The binder covers a largely helical, highly charged surface of a DUF1330 domain-containing protein from Cellvibrionaceae, together with the edges of neighboring strands. It is an antibody Fv, with a heavy and a light chain. The structures and binding effects described here are computed, so they are plausible guesses rather than measurements.

Target sequence: MRSYIHVDVNIKDMERFKEYAARIPEIIEKHGGRYIVKGAEPKVIRSSDRIPQYVVVIEFPSVENADNFIKERESFGLTELFNQSTEGRILSVEGCI

Starting design: VH: EVKLEESGGGLVQPGGSMKLSCAASGFIFGLTYMDWVRQSPEKGLEWVAEIEDKSFNYAIHYAESVKGRFTVSRDDSKSSVYLQMNSLRAEDTGIYYCSGNVFLYWGQGTLVTVSA VL: QVVLTQSPGIMSASPGEKVTITCSASSSVKLMYWFQQKPGTSPKLWIYSVSKLASGVPARFRGSGSGTSYSLTISRMEAEDAATYYCQQLLSDSVTFGGGTKLEIK

The predicted pose of the binder on its target:
Amino acid sequence: MRSYIHVDVNIKDMERFKEYAARIPEIIEKHGGRYIVKGAEPKVIRSSDRIPQYVVVIEFPSVENADNFIKERESFGLTELFNQSTEGRILSVEGCI
Amino acid sequence: EVKLEESGGGLVQPGGSMKLSCAASGFIFGLTYMDWVRQSPEKGLEWVAEIEDKSFNYAIHYAESVKGRFTVSRDDSKSSVYLQMNSLRAEDTGIYYCSGNVFLYWGQGTLVTVSA
Amino acid sequence: QVVLTQSPGIMSASPGEKVTITCSASSSVKLMYWFQQKPGTSPKLWIYSVSKLASGVPARFRGSGSGTSYSLTISRMEAEDAATYYCQQLLSDSVTFGGGTKLEIK
């Protein structure tokens, strides 16, 4: 089963976010991931919660690949860059195909 | 393998114009912001211009020294970025590099010589 | 605009010596970048986000600093480390480089 990392954020520190965004693709690729949605401002159909500025979806070959990506992301201090630069969430979701 | 290849440099007289091109491959160009950086013996490395990707609405920024004279643009369908340089001055002489992804990727540069 | 001042402008080091190159900013910055450039080649990202080594950079390199004071350190100089090193900062609407430090091998 493929696995997906879903991110939705509002950016509050563009300098730190740009650094995060520049470094994360190498780690994504190392673990077999690829962006399938990146950055476009979402069209709101309905919301009962915060409306994010940006949505990212990263596809991985398996849950294990996604989990290993998360571990390496943390070990490079990229979690801190992301948390300092954004308001939002990261979700790990197993796919149905 | 990431590759950036600049072209279009050469000799030009003061007050003249020149257009530089940078062709990119080996990464998702449409998701990457791009910069132009120049280098001369007198000034070392000097940032010139930046154009952001679609997720940042293709925002453009220029160094003060080139504002009003230079125009950066990109064509995502050709994985290319361009620098139109007008009203060239002797101090614009240098090697012009195309750079991508927060200065991670660099081309080999193209020489621009502005001389009478 | 943030001005970056590198020191020294030129220095020499023998193999095995510790090398320290400094970069001083005219106002506080959050992140600092370092580039290595050898004659006839393009700059290479060497250290990013103050202290993170770019891919392929030897472990003998270290970046450190905060606020207005930053440094690049080589624990034991090797001949291949001879190059010019530039520091760089970027704000949301501007980018500046230091003047460079030419490091030579004795």
């Amino acid at each position: 089963m493929r696995s997906y990392i879903h991110v939705d954020v509002n950016i509050k520190d563009m300098e730190r976010f740009k650094e995060y965004a520049a470094r994360i693709p190498e780690i994504i690729e190392k673990h077999g991931g690829r962006y399938i949605v990146k950055g476009a401002e979402p069209k709101v159909i309905r919301s009962s919660d915060r409306i994010p500025q940006y949505v990212v979806v990263i596809e991985f070959p398996s849950v294990e690949n996604a989990d290993n990506f998360i571990k390496e992301r943390e070990s490079f201090g990229l979690t801190e860059l992301f948390n300092q630069s954004t308001e939002g969430r990261i979700l790990s979701v197993e796919g149905c195909i | 393998e990431v590759k950036l290849e600049e072209s279009g440099g050469g000799l030009v007289q003061p007050g003249g114009s020149m257009k530089l091109s940078c062709a990119a491959s080996g990464f998702i160009f449409g998701l990457t912001y791009m910069d132009w950086v120049r280098q001369s013996p007198e000034k070392g490395l000097e940032w010139v211009a930046e154009i952001e990707d679609k997720s940042f609405n293709y925002a453009i920024h220029y160094a003060e020294s080139v504002k009003g004279r230079f125009t950066v643009s990109r064509d995502d369908s050709k994985s290319s970025v361009y620098l139109q340089m007008n009203s060239l001055r002797a101090e614009d002489t240098g090697i012009y590099y195309c750079s991508g992804n927060v200065f991670l990727y660099w081309g080999q540069g193209t020489l621009v010589t502005v001389s009478a | 605009q943030v001005v970056l001042t590198q020191s020294p402008g030129i220095m020499s080091a023998s193999p095995g010596e510790k090398v320290t190159i400094t970069c001083s900013a005219s106002s506080s910055v959050k992140l600092m970048y370092w580039f290595q450039q050898k004659p006839g080649t393009s700059p290479k990202l060497w250290i990013y986000s103050v202290s993170k080594l770019a891919s392929g950079v030897p472990a003998r390199f270290r970046g450190s600093g905060s606020g207005t004071s930053y440094s690049l350190t080589i624990s034991r100089m090797e001949a291949e480390d001879a190059a010019t090193y530039y520091c760089q900062q970027l704000l949301s609407d501007s980018v500046t480089f230091g003047g460079g430090t030419k490091l030579e091998i004795k």

Numbering runs sequentially along each chain, not by an antibody scheme. Binder residues are marked heavy or light, and unmarked residues belong to the target. Each variant is built on, and compared with, the working design, meaning the best so far.

## Variant 1: light S49R

Light S49, in CDR-L2, rests against the target's E19 and becomes arginine. The variant is predicted to underperform the working design. It cannot be placed reliably on the target, so no contacts explain the loss. Arginine could pair with E19, but may be crowded in these surroundings.

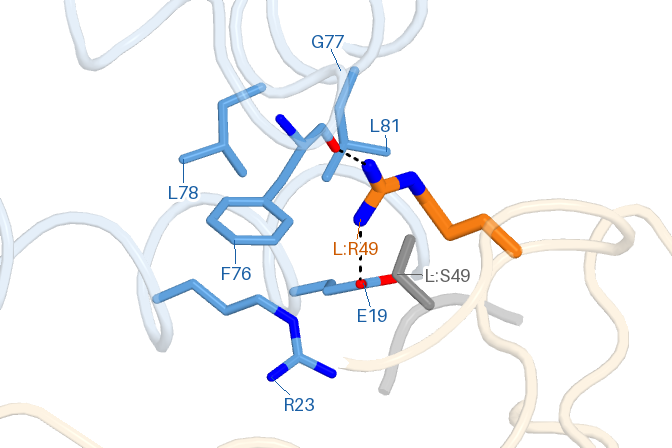
Light S49R near E19, R23 and F76, with the old side chain gray, the new one orange and target residues blue. These views use one predicted model apiece and draw its polar contacts as dashes; the text counts only contacts that most of the models share.

## Variant 2: light L31F and S49Y

Light L31, in CDR-L1, and light S49 both lie against E19. Making them aromatic is expected to leave affinity about intact. Light F31 meets R16 and L81, while light Y49 hydrogen-bonds to R23 and touches L81. The binder shifts, reaching P25 and E29 but losing contacts at K38 and R23, so gains and losses may cancel.

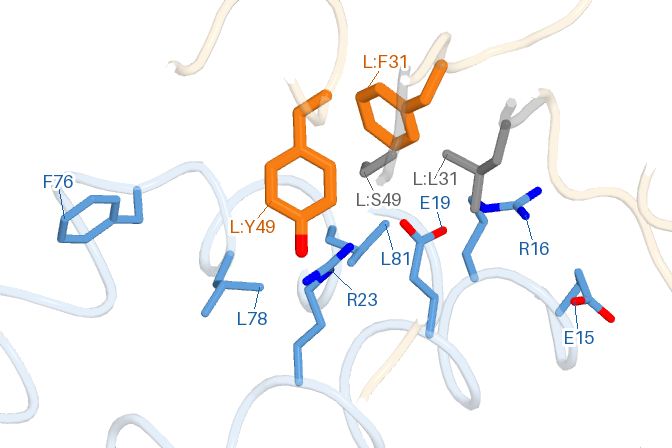
Light L31F and S49Y with R16, E19, R23 and L81.

## Variant 3: heavy F56Y, light L31I and Y33L

Heavy F56, in CDR-H2, nestles among M14, F17 and Y54. Light L31 and Y33 contact E19, the tyrosine with a hydrogen bond. The variant is predicted to keep roughly the working design's affinity. Heavy Y56 loses M14 and light L33 loses the hydrogen bond, but light I31 spreads across E15, R16 and E19, perhaps compensating.

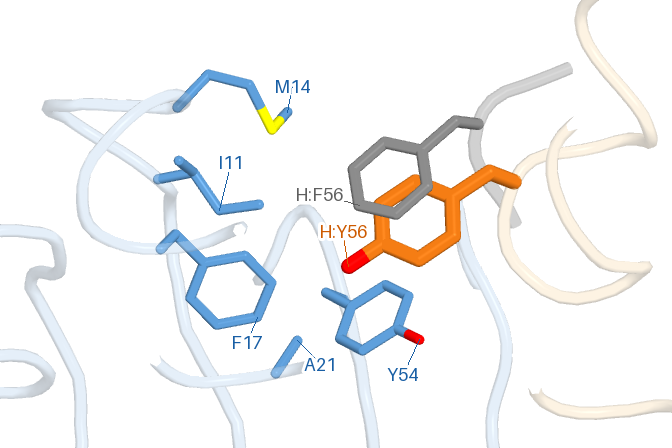
Heavy F56Y with M14, F17 and Y54.

## Variant 4: light L31N

Light L31, against E19, becomes the similarly sized but polar asparagine. Predicted affinity decreases, and the binding position becomes uncertain. Since phenylalanine and isoleucine are tolerated in combinations, this position probably favors a nonpolar side chain that covers the carbon stems of charged target residues.

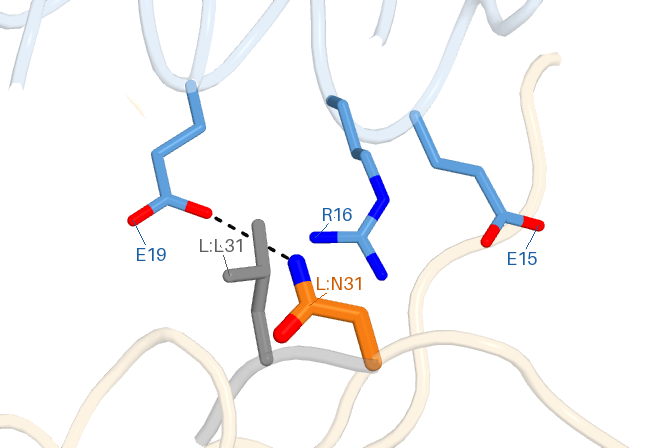
Light L31N with E15, R16 and E19.

## Variant 5: heavy S55D and light S49P

Heavy S55 sits at the fringe of K38, G39, A40 and Y54, and light S49 touches E19. With aspartate and proline there, the binder is predicted to bind more loosely. No dependable complex emerges. Aspartate could be costly to bury and proline could distort CDR-L2, but their effects cannot be separated.

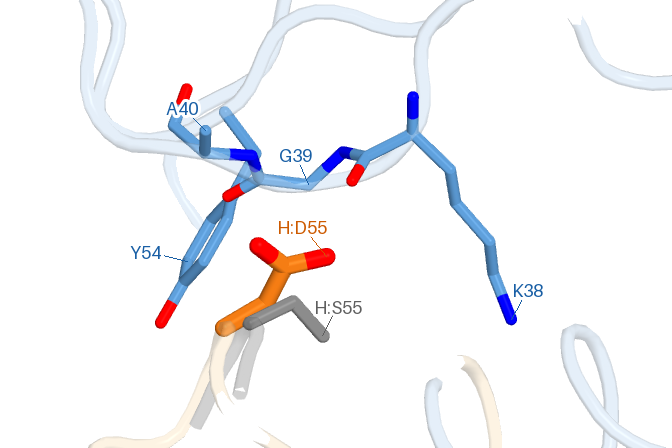
Heavy S55D, laid onto the earlier design's pose, with K38, G39, A40 and Y54.

## Variant 6: heavy V102I

Heavy V102, in CDR-H3, touches A22, and isoleucine lengthens it by a carbon. The model suggests this variant probably binds better. Heavy I102 keeps A22 and also reaches K18, although heavy L31 loses K38. The extra carbon plausibly fills space along the helix. This becomes the working design.

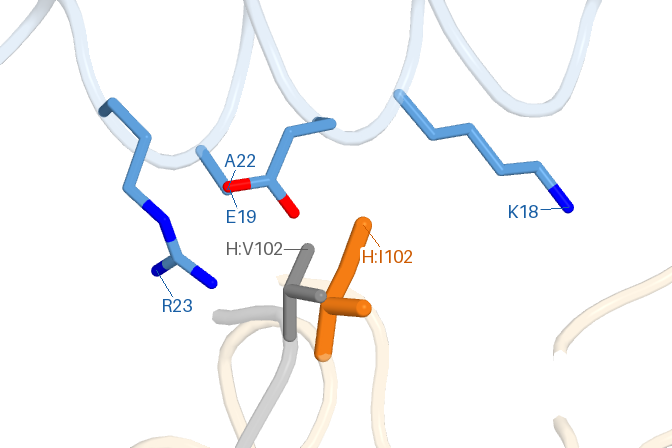
Heavy V102I with K18, E19, A22 and R23.

## Variant 7: light Y48L

Light Y48, a framework residue, lies across E19 and R23. The leucine variant is predicted to fall short of the working design, and has no trustworthy placement. With its neighbors unchanged, the smaller side chain may leave a gap where the ring was.

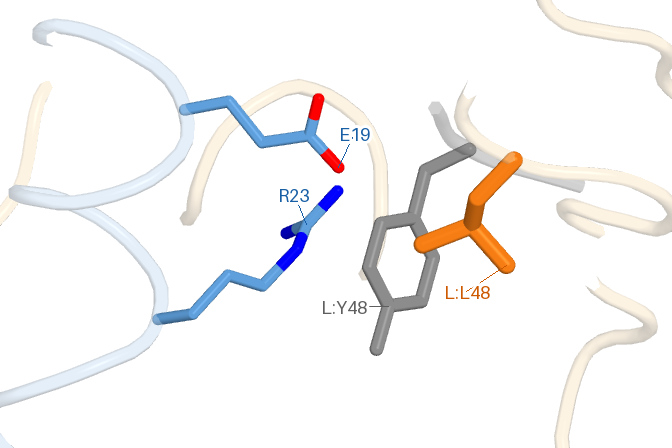
Light Y48L with E19 and R23.

## Variant 8: light S49R

Light S49 now hydrogen-bonds to E19. Arginine, introduced this time alongside heavy I102, is expected to lower affinity sharply. Again the complex is too uncertain to read. Giving up the serine's bond may be costly when arginine cannot settle into this setting.

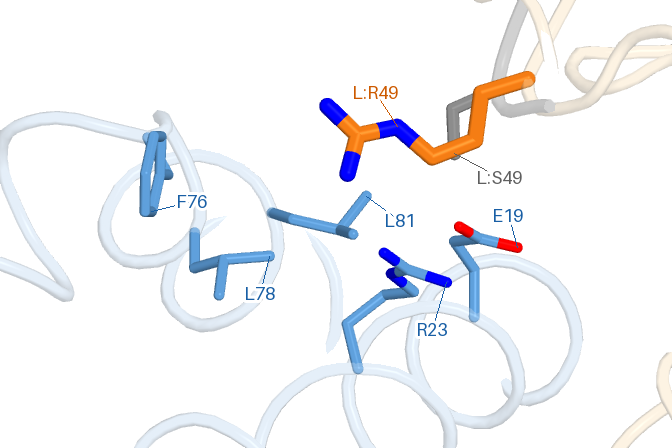
Light S49R with E19, R23, F76 and L81.

## Variant 9: heavy L104E and light S92T

Heavy L104, in CDR-H3, only grazes R23, and light S92, in CDR-L3, bonds to E15 through its backbone. The double variant is predicted to gain affinity. Heavy E104 forms a salt bridge with R23, and light T92 adds a side-chain hydrogen bond to E15. Elsewhere, heavy S55 bonds to K38. Either substitution could be responsible, and both are carried forward.

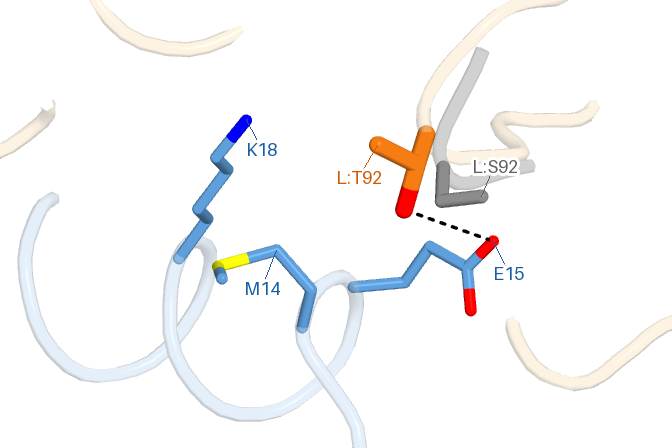
Light S92T with M14, E15 and K18.

## Variant 10: heavy L31F and light T92S

Heavy L31, in CDR-H1, leans on Y35 and becomes phenylalanine, while light T92, bonded to E15, returns to serine. Computed affinity drops. Heavy F31 touches Y35 and K38. Light S92 meets M14 and makes backbone bonds with E15 and K18, but lacks the side-chain bond to E15. That loss may matter, though the bulkier ring could also be at fault.

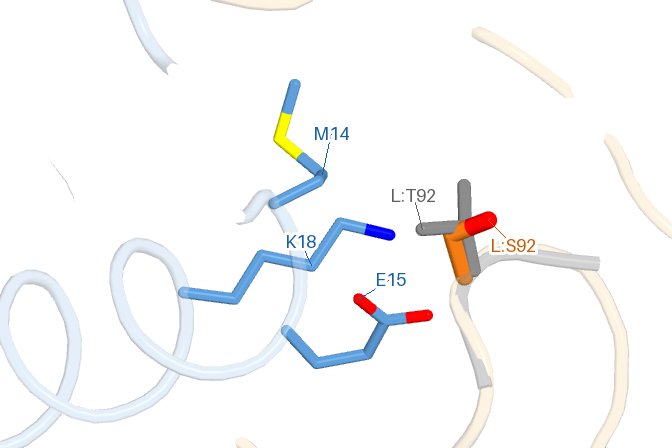
Light T92S with M14, E15 and K18.

## Variant 11: heavy E52L

Heavy E52, in CDR-H2, forms a salt bridge with K18. With leucine in its place, the binder is predicted to bind more tightly. Heavy L52 merely brushes M14 and K18, while heavy Y33 gains a hydrogen bond to the K18 backbone. Heavy E50 also pairs with this lysine, so another partly buried acid may cost more in lost hydration than it returns. The substitution joins the working design.

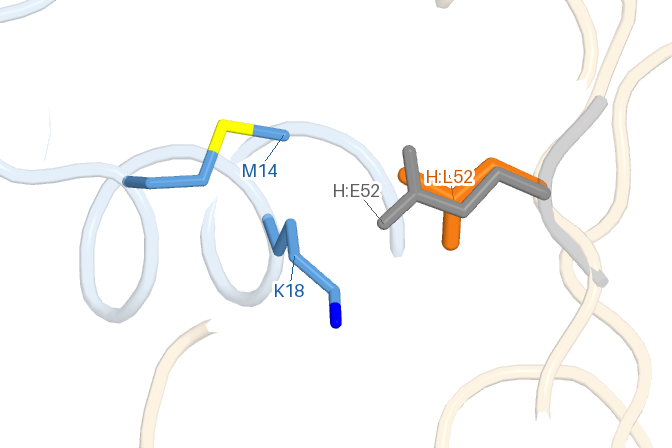
Heavy E52L with M14 and K18.

## Variant 12: heavy Y33F

Heavy Y33, in CDR-H1, lies against K18 and bonds to its backbone. Phenylalanine removes the hydroxyl, and in the model this variant probably binds about equally well. Heavy F33 keeps K18 and adds A21, while heavy F56 reaches I11. Added nonpolar contact seems to offset the bond. The working design stays as it is.

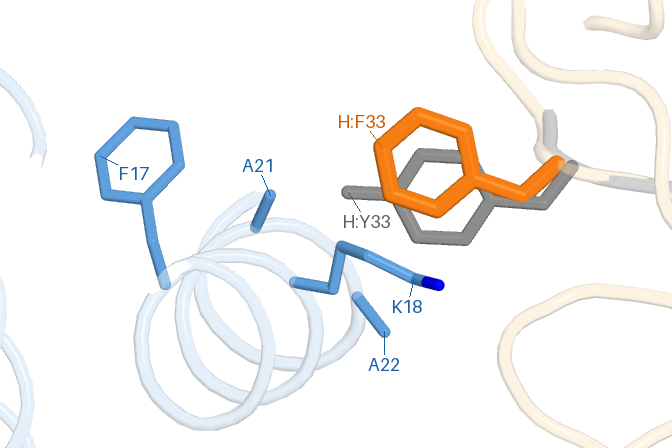
Heavy Y33F with F17, K18, A21 and A22.

## Variant 13: heavy S55K

Heavy S55 now fits against K38 and Y54, with a hydrogen bond to Y54 and a backbone bond to A40. The lysine variant is predicted to underperform by a wide margin. Heavy K55 retains only K38, and the salt bridge from heavy D53 to K38 disappears. A long, positive side chain probably both crowds this spot and repels the target's lysine.

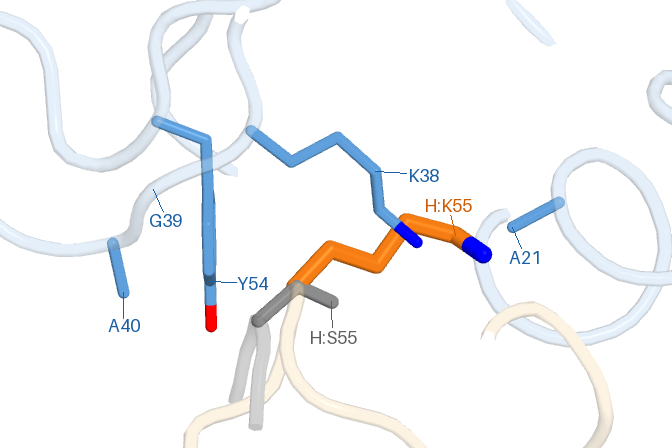
Heavy S55K with K38, G39, A40 and Y54.

## Variant 14: light L91Q

Light L91, in CDR-L3, makes only glancing contact with E15. Glutamine is expected to leave affinity essentially unchanged. It stays just as distant, suggesting that this position contributes little, and it is not kept.

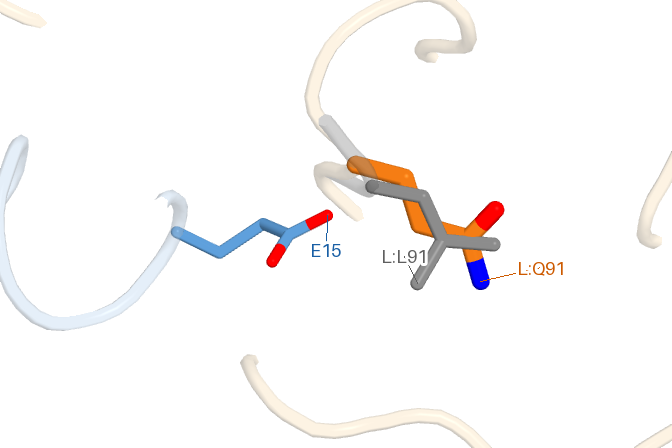
Light L91Q with E15.

## Variant 15: heavy S55Y and N101S, light Y33I

Heavy S55 bonds to A40 and Y54, heavy N101 in CDR-H3 skims A22 and R23, and light Y33 bonds to E19. This variant is predicted to lose a great deal of affinity, and no credible binding position is found. Tyrosine may be too large at heavy 55, consistent with the lysine result, but the other substitutions could share the blame.

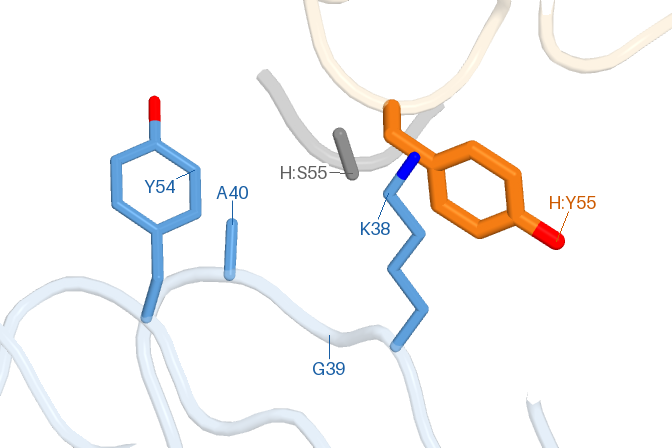
Heavy S55Y with K38, G39, A40 and Y54.

## Variant 16: heavy L31D and light L91G

Heavy L31 touches Y35, and light L91 sits at the edge of E15. With aspartate and glycine, predicted affinity is about maintained. Heavy D31 hardly reaches K38, and light G91 remains peripheral. Nearby, light K30 and L31 gain contact with R16, while bonds to E15 and the K18 backbone are lost. Neither leucine appears essential, but the working design keeps both.

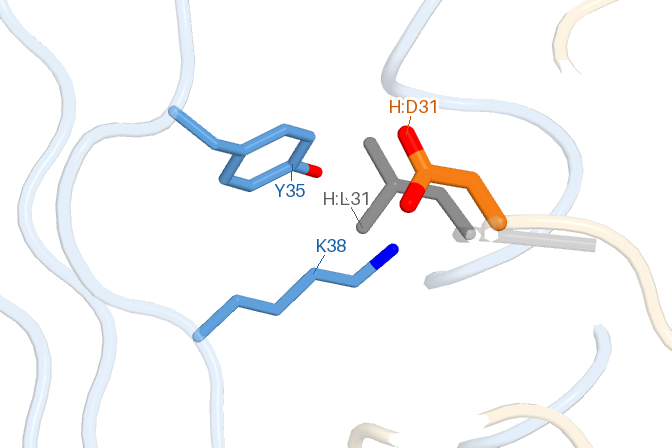
Heavy L31D with Y35 and K38.

## Variant 17: heavy Y33F, light Y48L and S49R

Heavy Y33 bonds to the K18 backbone, light Y48 lies against R23, and light S49 bonds to E19. With all three replaced, the binder is predicted to bind more tightly, and all three are kept.

Heavy F33 touches K18 and A21, and light L48 still contacts R23. Light R49 forms a salt bridge with E19, touches L81 and bonds to the F76 backbone, despite the like charge of R23 nearby. Heavy N101 and I102 gain backbone bonds to R23.

Individually, in earlier working designs, the heavy substitution is neutral and each light one unfavorable. Perhaps leucine makes room for arginine, which fills the space the tyrosine leaves. No variant isolates that pair, and the changes adopted in between may also help.

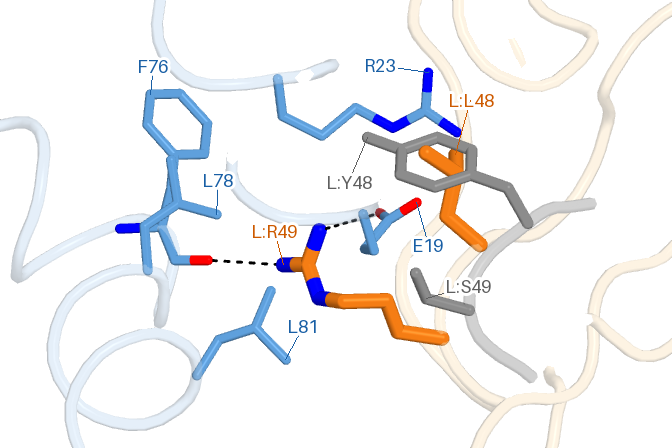
Light Y48L and S49R with E19, R23, F76 and L81.

## The resulting design

Variant 17 is the best overall, with a confidently modelled interface and much stronger predicted binding than the start. It carries heavy Y33F, E52L, V102I and L104E, and light Y48L, S49R and S92T.

Final design: VH: EVKLEESGGGLVQPGGSMKLSCAASGFIFGLTFMDWVRQSPEKGLEWVAEILDKSFNYAIHYAESVKGRFTVSRDDSKSSVYLQMNSLRAEDTGIYYCSGNIFEYWGQGTLVTVSA VL: QVVLTQSPGIMSASPGEKVTITCSASSSVKLMYWFQQKPGTSPKLWILRVSKLASGVPARFRGSGSGTSYSLTISRMEAEDAATYYCQQLLTDSVTFGGGTKLEIK

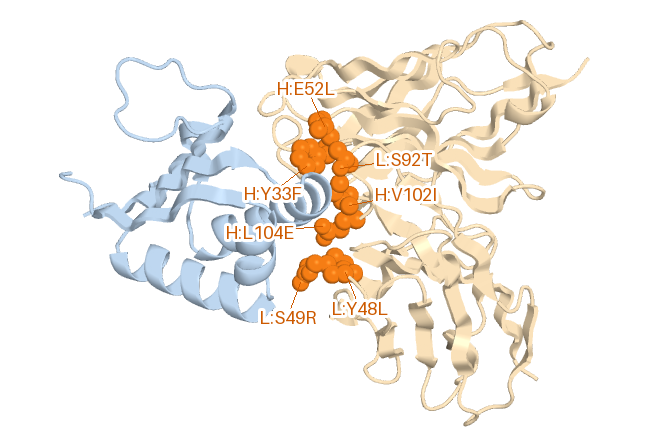
The final complex, with the target pale blue, the binder pale orange and side chains that differ from the start as orange spheres.

## What this target wants

The predictions favor a binder that covers the helix from M14 to R23 with nonpolar side chains and meets its charges selectively. Heavy 33 suits an aromatic ring and heavy 102 an isoleucine, both over K18 and the nearby alanines. Heavy 56 places a ring among I11, M14, F17 and Y54, and light 31 does best when nonpolar.

The favored design pairs heavy E50 with K18, heavy D53 with K38, heavy E104 with R23, and light K30 with D13 and E15. Light T92 bonds to E15, while light Y33 and R49 engage E19. Heavy 55 is best left as a small serine, whereas heavy 31 and light 91 seem more forgiving.

The predictions argue against an extra acid at heavy 52, asparagine at light 31, and lysine or probably other bulky residues at heavy 55. They also disfavor light L48 or R49 alone, as these are favorable only in a combination that includes both.